# Mutating a minibinder against a hydrogenase maturation protease

The target is the hydrogenase maturation protease of *Methylocystis bryophila*.

Target sequence: MNLNDDARPRWLIFAVGNPSRGDDALGPMLIDQLEQWLATAGALPMDLVLLTDFQWQIDNALDLKNIDVAIFADASVRGDASFETAPLAPQFDASHSTHALSPACVLAVAAQLGQNLPQAWLLSMPGRDFELGAPLSAEARSTLDDAFAYLCASLETGRLEAIRP

Starting binder: MSDIEDFDFDDFEDDVIQEIIKFFKKYGDEDDLKLFRILYRLMREEARENGDDSEDSRIRFPLSLLIVVRRFLRRIARRKAQ

A model of the two together, with the target as the first chain:
């Protein structure tokens, strides 16, 4: 890659969750850690956008405009021990309401807007306890640390690969 | 899905919907209008799949629309502040 001859790629990491609901804080906490890390990180090979919200919604398709790589992150209710990443394809999901969309549906909306789609990934972090006011579980903190390290490495190299448990 | 691109704004009969369309034509851009068309179609499909004109469904429908309009207003305001 020759940084001086080409426009820099644009990456988006968009994590969702309710920070007041135990392990549902994984998404927002991941973004917070990345923001803190960026304050001391060296030069990166891409332009990076970090977003967080309680959930994805239909207008988030506009946030995908001119994005080359998009990583959607959330907590999952599955009980597995580690995070995973998988490629994400656009697909309308009949089981979702128009106020809360899956990331595949956000991609599908972006396609209908005529946008060039990013290379998209879903990063899933298993959570154990989602009660209001609960702290982050020890298992979720370990998963958060692993996902954070993976993303820092990916940002430093400009490369992503699938991670399966 | 080419079906979304075939929707005509003149097919919208609700007075509230027509006022929202006028607003986006005046202050928004082409992407805002396209996104609103997609949203409206999906909201109508969701209402039909639930198979009801129940008061709960109709109450949720207007609230969902207001939430999305507010998010569009925020996006338009950010563009003007640049």
């Amino acid at each position: 890659m020759n940084l001086n001859d080409d426009a820099r790629p644009r990456w988006l990491i968009f994590a969702v969750g309710n920070p007041s609901r135990g392990d549902d804080a994984l998404g927002p906490m991941l973004i917070d850690q990345l923001e803190q890390w960026l304050a001391t990180a060296g030069a990166l090979p891409m332009d990076l956008v970090l977003l967080t919200d309680f959930q994805w919604q239909i207008d988030n398709a506009l946030d995908l405009k001119n994005i080359d790589v998009a990583i959607f992150a959330d907590a999952s209710v599955r009980g597995d021990a580690s995070f995973e990443t998988a490629p994400l394809a656009p697909q309308f999901d009949a089981s979702h309401s128009t106020h809360a969309l899956s990331p595949a549906c956000v991609l599908a909306v972006a396609a209908q807007l005529g946008q060039n789609l990013p290379q998209a990934w879903l990063l899933s972090m298993p959570g154990r306890d989602f009660e209001l006011g609960a702290p982050l579980s020890a298992e979720a903190r370990s998963t958060l640390d692993d996902a954070f390290a993976y993303l820092c490495a990916s940002l430093e190299t400009g490369r992503l690969e699938a991670i399966r448990p | 899905m080419s079906d979304i691109e075939d929707f005509d704004f003149d097919d919208f009969e609700d007075d509230v919907i027509q006022e929202i369309i006028k607003f986006f034509k005046k202050y928004g851009d082409e992407d805002d209008l396209k996104l609103f068309r997609i949203l409206y179609r999906l909201m109508r499909e969701e209402a039909r799949e639930n198979g009801d004109d129940s008061e709960d469904s109709r109450i949720r429908f207007p609230l969902s629309l207001l939430i999305v309009v507010r998010r569009f207003l925020r996006r338009i305001a950010r563009r003007k502040a640049q």

Every structure here was computed, and every statement about binding rests on prediction rather than experiment.

## Variant 1

Ile38→Leu, Leu42→Ala and Arg71→Phe were together predicted to be deleterious. In the starting binder's second helix, Ile38 lay against the target's Val109, Gln112 and Leu113, and Leu42 against its Phe92. Arg71, in the third helix, formed salt bridges with target Asp53 and Asp59 and a hydrogen bond to Gln57. Phenylalanine can make neither kind of bond, but the variant had no reliable pose to show which change mattered.

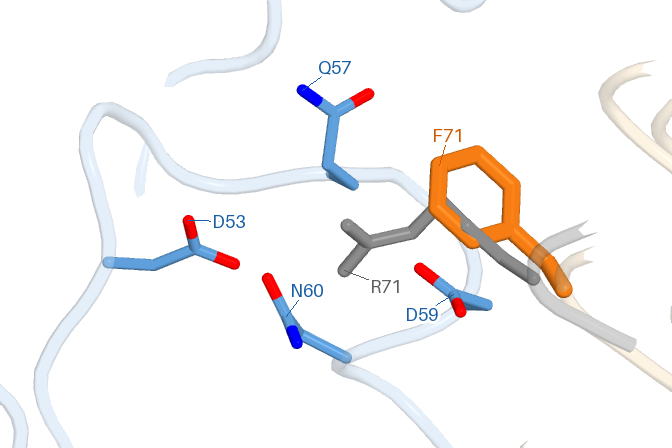
Arg71→Phe near Asp53, Gln57 and Asp59, with the old side chain gray, the new one orange and target residues blue. In every panel, a dashed line is a polar contact in that particular model; some don't hold up in repeat predictions, and the text doesn't count them.

## Variant 2

With Ile38→Gln and Arg60→Lys, predicted affinity decreased. The binder's loop residue Arg60 had no stable target contact to lose. Suspicion therefore fell on placing a polar amide beside the target's nonpolar Val109 and Leu113, although the new complex was too uncertain to confirm this.

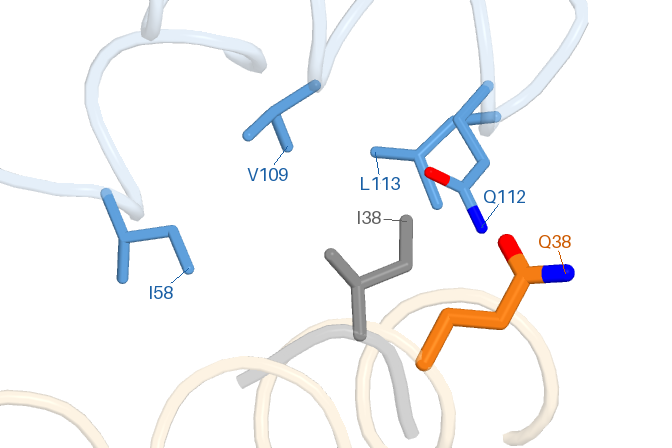
Ile38→Gln with target Ile58, Val109, Gln112 and Leu113.

## Variant 3

Ser64→Gly with Arg75→Phe also lowered predicted affinity. Binder Ser64 had hydrogen-bonded to target His99. Arg75 had paired with the target's Asp59 and Asp63, hydrogen-bonded to the Asp59 backbone and rested on Leu62. Both mutations removed polar groups, which may explain why no convincing pose emerged.

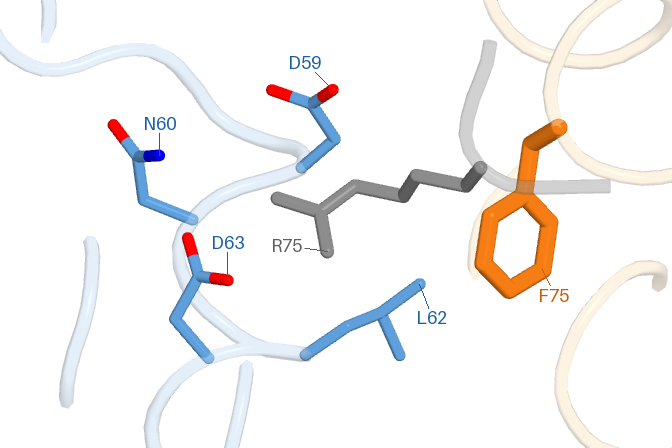
Arg75→Phe beside target Asp59, Leu62 and Asp63.

## Variant 4

Ile38→Lys, Met43→His and Phe72→Lys were predicted to be strongly deleterious, and the binder could not be placed with confidence. Its Met43 had touched target Thr98, and its Phe72 target Asp59. Lysine at 72 might suit an acidic neighbor, but at 38 it probably brought a costly charge to a largely nonpolar patch.

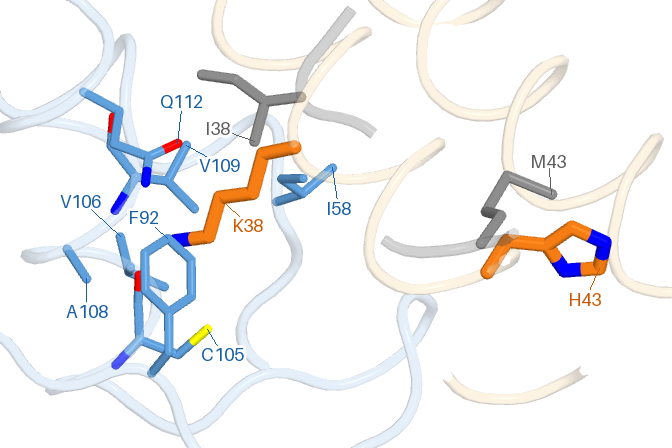
Ile38→Lys and Met43→His near target Ile58, Phe92, Val109 and Gln112.

## Variant 5

The combination of Glu46→Val, Val68→Gly and Arg71→Val was predicted to be neutral, so the starting design remained the running best. The binder's Glu46 had touched target Ser97 and hydrogen-bonded to Thr98, whereas valine only grazed Ala94. Gly68 lost Val68's faint contact with target Ile58, and Val71 lay against Gln57 and Asp59 without arginine's polar bonds.

The pose shifted, and binder Arg75 lost its bonds to Asp59 and its contact with Leu62. However, binder Arg74 took over the salt bridge to Asp53 and the hydrogen bond to Gln57, perhaps offsetting the losses.

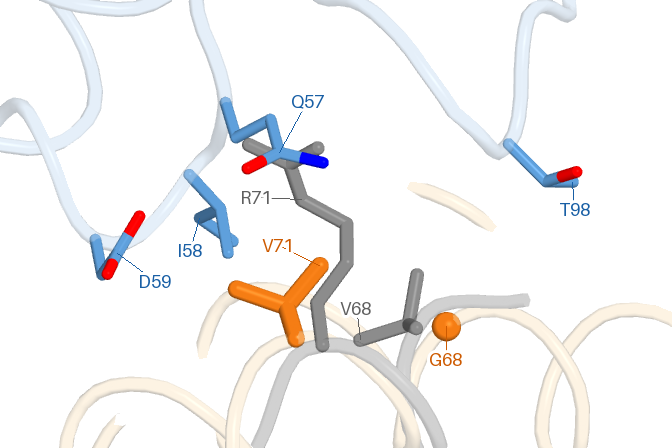
Arg71→Val and Val68→Gly with target Gln57, Ile58, Asp59 and Thr98.

## Variant 6

Predicted affinity fell with Arg60→Glu and Arg75→Tyr, and the docking became uncertain. Tyrosine can donate a hydrogen bond, but it lacks the charge that paired binder Arg75 with target Asp59 and Asp63. The charge reversal in the binder's loop may also have contributed.

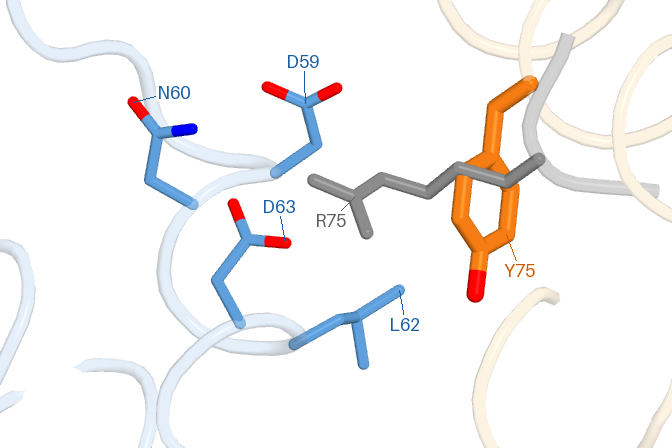
Arg75→Tyr near target Asp59, Leu62 and Asp63.

## Variant 7

Pairing Ile38→Leu with Arg75→Phe was predicted to be deleterious, with no dependable pose. Leucine preserved the hydrophobic character facing target Val109 and Leu113, though with different branching. Losing the binder's salt bridges at 75 seemed the bigger chemical change, but neither mutation was tested alone.

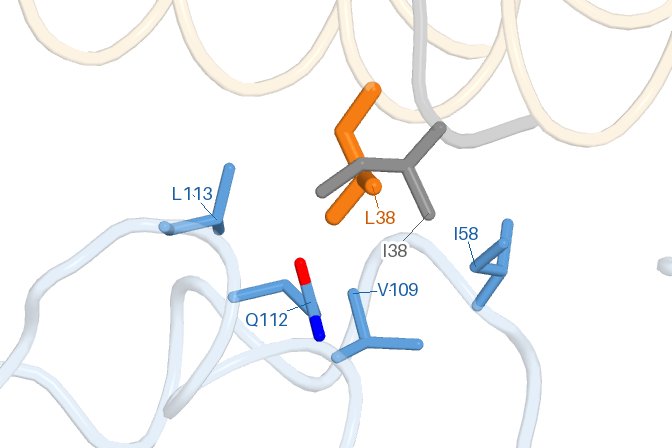
Ile38→Leu among target Ile58, Val109, Gln112 and Leu113.

## Variant 8

Lys34→Tyr, Arg71→Trp and Arg75→Tyr produced a large decrease in predicted affinity. Binder Lys34 had leaned on target Leu113, and both arginines had engaged Asp59. No trustworthy complex was obtained, plausibly because bulky, uncharged rings replaced both partners of that aspartate at once.

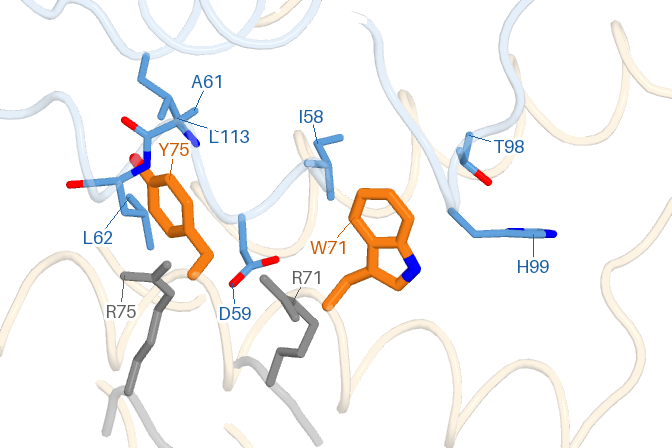
Arg71→Trp and Arg75→Tyr near target Ile58, Asp59 and Leu62.

## Variant 9

For Asp31→Thr, Leu35→Trp and Arg41→Leu, predicted affinity decreased and the binding mode was unresolved. In the binder's second helix, Asp31 had formed a salt bridge with target Lys65, while Arg41 only brushed Phe92 and Gln112. Leu35 had nestled among the target's Ile58, Asp59, Leu62 and Leu113. Threonine gave up the charge pair, and tryptophan may have been too large for leucine's space.

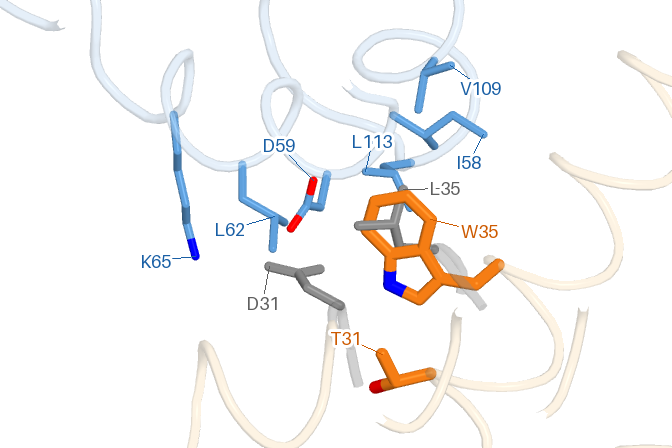
Leu35→Trp and Asp31→Thr with target Ile58, Leu62, Lys65 and Leu113.

## Variant 10

Ile38→Ala, Phe72→Leu and Arg75→Lys were predicted to be deleterious as a set, leaving no credible pose. Alanine would cover less of target Val109 and Leu113, and leucine offered Asp59 a smaller neighbor. Lysine kept the positive charge but lacked arginine's broad guanidinium group, which may have helped it reach two aspartates.

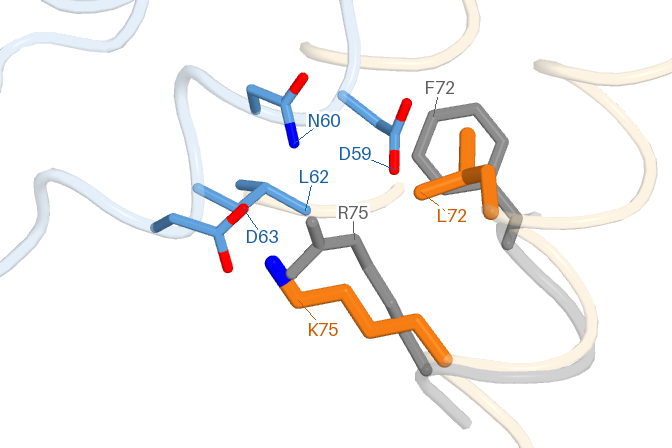
Arg75→Lys and Phe72→Leu beside target Asp59, Leu62 and Asp63.

## Variant 11

Combining Glu5→Phe, Leu35→Gly and Ile38→Met sharply reduced predicted affinity. Glu5, in a binder loop, had made no lasting target contact, whereas Leu35 and Ile38 had shared target Leu113. Glycine removed the side chain at 35 and tends to destabilize helices, either of which could explain the lack of a well-defined complex.

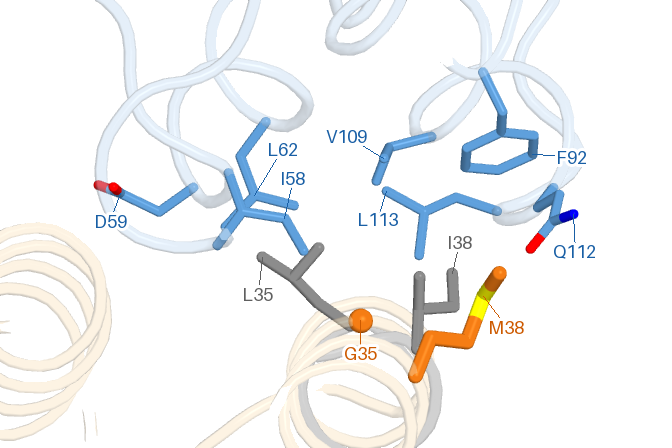
Leu35→Gly and Ile38→Met near target Ile58, Leu62, Val109 and Leu113.

## Variant 12

The variant carrying Asp31→Asn, Asp32→Glu and Phe72→Asp had lower predicted affinity and no settled pose. Binder Asp32 had only skimmed target Leu62. The likelier costs were neutralizing the partner of target Lys65 and putting a negative charge next to target Asp59.

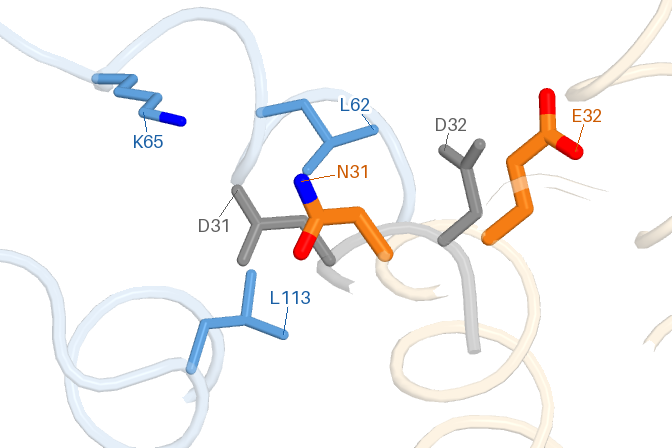
Asp31→Asn and Asp32→Glu with target Leu62, Lys65 and Leu113.

## Variant 13

Glu46→Pro with Phe72→Met was predicted to be strongly beneficial, and this variant became the running best. Both binder positions actually lost contact: Pro46 gave up glutamate's interactions with target Ser97 and Thr98, and Met72 only grazed Asp59. Meanwhile, binder Val68 settled against target Ile58 and Asp59.

Proline may have stiffened its loop, or the flexible methionine may have let the third helix sit closer. The contacts alone did not explain so large a gain or separate the two mutations.

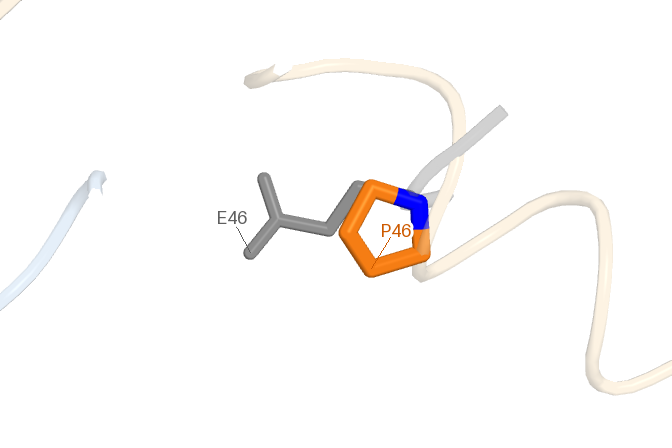
Glu46→Pro, with no target residue near enough to be drawn.

## Variant 14

On the new running best, Leu39→Thr and Arg75→Asp were predicted to be highly deleterious. Threonine offered less nonpolar surface to target Ile58 than binder Leu39 had. Aspartate at 75 probably exchanged attraction to target Asp59 and Asp63 for repulsion, though no pose was reliable enough to inspect.

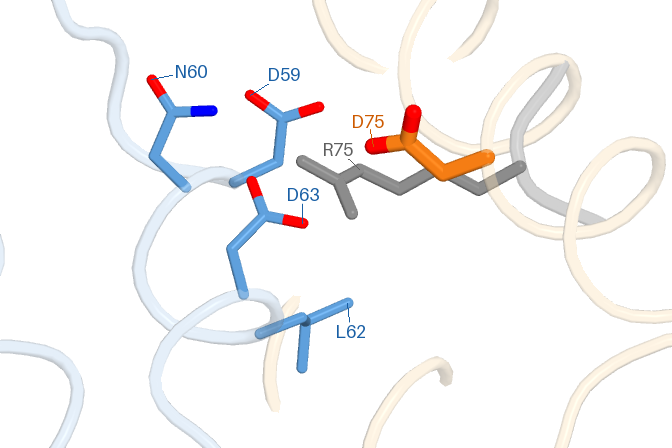
Arg75→Asp near target Asp59, Leu62 and Asp63.

## Variant 15

Predicted affinity dropped steeply with Leu35→Arg, Ile38→Leu and Met72→Glu, and the binder's placement became doubtful. Arginine brought a charge to the site lined by target Ile58, Leu62 and Leu113, while glutamate added an acid near Asp59. Either mismatch could have masked any effect of the conservative change at 38.

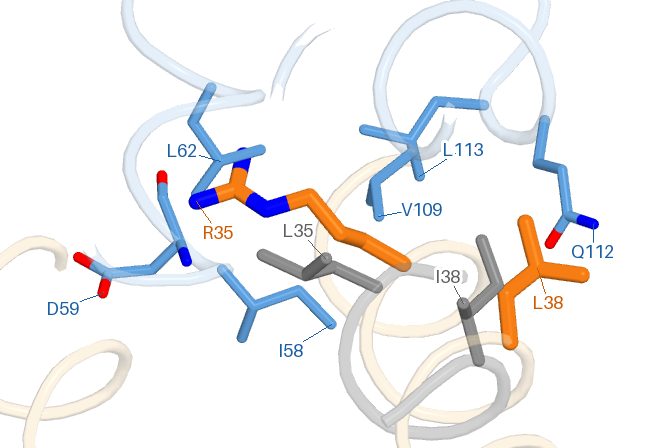
Leu35→Arg and Ile38→Leu with target Ile58, Leu62, Val109 and Leu113.

## Variant 16

Leu39→Ile together with Arg71→Phe caused a large decrease in predicted affinity. Binder Ile39 still touched target Ile58, and Phe71 lay against Asp59 without arginine's salt bridges. In a shifted pose, binder Arg74 paired with Asp53 and Asp59, and Arg78 with Asp63.

Arg74 had stepped in during variant 5 too, but the compensation apparently fell short here. Binder Val68 lost its recently gained contacts with Ile58 and Asp59, and Arg75 lost its hydrogen bond to the Asp59 backbone. Replacement salt bridges, it seemed, could not make up for a less snug helix.

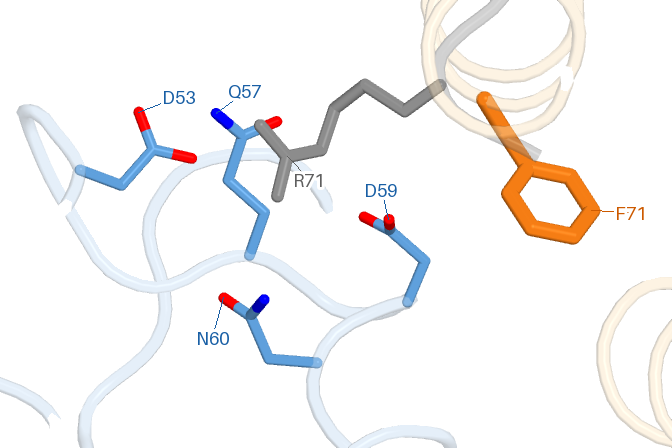
Arg71→Phe beside target Asp53, Gln57 and Asp59.

## Variant 17

Ser2→Ile, Leu42→Met and Ser64→Gln increased predicted affinity, and all three were carried forward in the running best. Before these mutations, binder Leu42 had only brushed target Ile58 and Phe92, and Ser64 no longer held a steady contact. Met42 now lay against target Ile58 and His96, and Gln64 hydrogen-bonded to Gln57. Position 2 made no stable contact in either form, so the longer reach of the other two side chains was the likelier explanation.

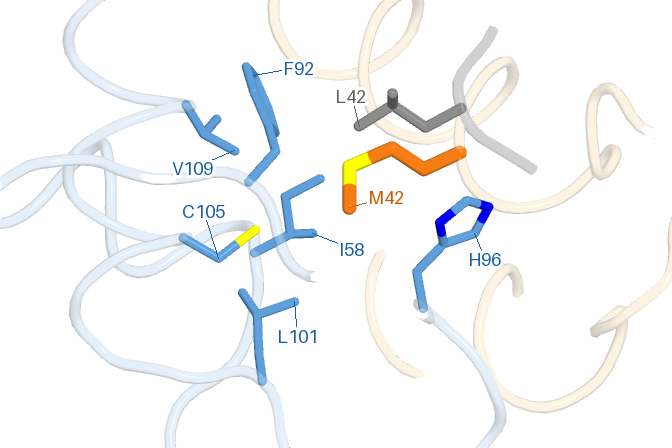
Leu42→Met among target Ile58, Phe92, His96 and Val109.

## Variant 18

Gln64→Phe, Ile67→Arg and Val69→Ala were predicted to be markedly deleterious. Binder Phe64 lost the hydrogen bond to target Gln57 and found no steady replacement. Arg67 only skimmed target Gln55 and Gln57, little more than isoleucine's light touch on Gln57, and position 69 had no stable contact before or after. The lost bond probably contributed, but may not account for the whole decrease.

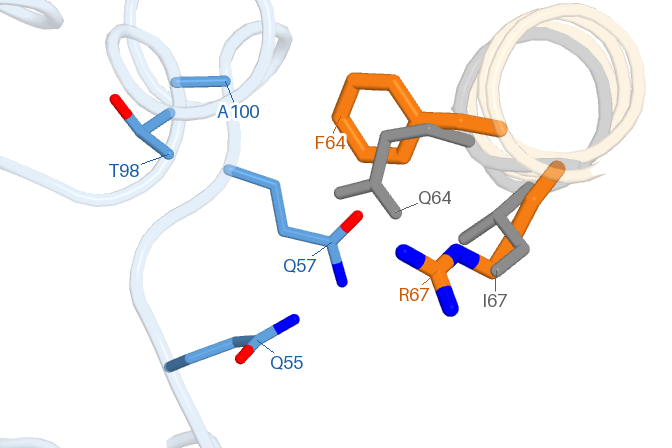
Gln64→Phe and Ile67→Arg near target Gln55, Gln57 and Thr98.

## What this target wants from a binder

Variant 17 was the best design overall, with a confidently modelled interface and much higher predicted affinity than the start. It carried Ser2→Ile, Leu42→Met, Glu46→Pro, Ser64→Gln and Phe72→Met.

Final binder: MIDIEDFDFDDFEDDVIQEIIKFFKKYGDEDDLKLFRILYRMMREPARENGDDSEDSRIRFPLQLLIVVRRMLRRIARRKAQ

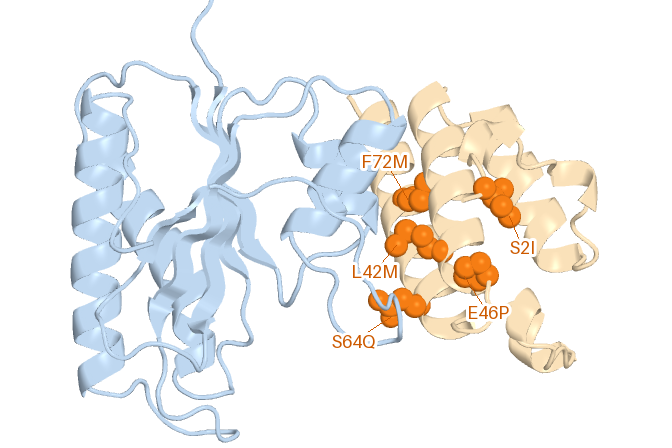
The final complex, with the target pale blue, the binder pale orange and the mutated side chains as orange spheres.

The predictions favored a nonpolar face on the binder's second helix. Leu35, Ile38, Leu39 and Met42 together covered the target's Ile58, Leu62, His96, Val109 and Leu113. Alongside them, binder Asp31 paired with Lys65, and Lys34 hydrogen-bonded to the Gln112 backbone. The binder's loop residue Phe61 rested on target His96, Ser97 and Thr98.

On the third helix, they favored arginine at 71 and 75, facing the target's Asp53, Asp59 and Asp63. Valine at 68 fitted against Ile58 and Asp59, and glutamine at 64 supplied a hydrogen bond to Gln57. Pro46 and Met72 were favored as a pair, despite making little direct contact.

The predictions argued against charges or drastic size changes at binder positions 35 and 38, acids at 72 or 75, and aromatic rings in place of the two arginines. Because every variant combined mutations, these preferences are inferences from patterns rather than isolated effects.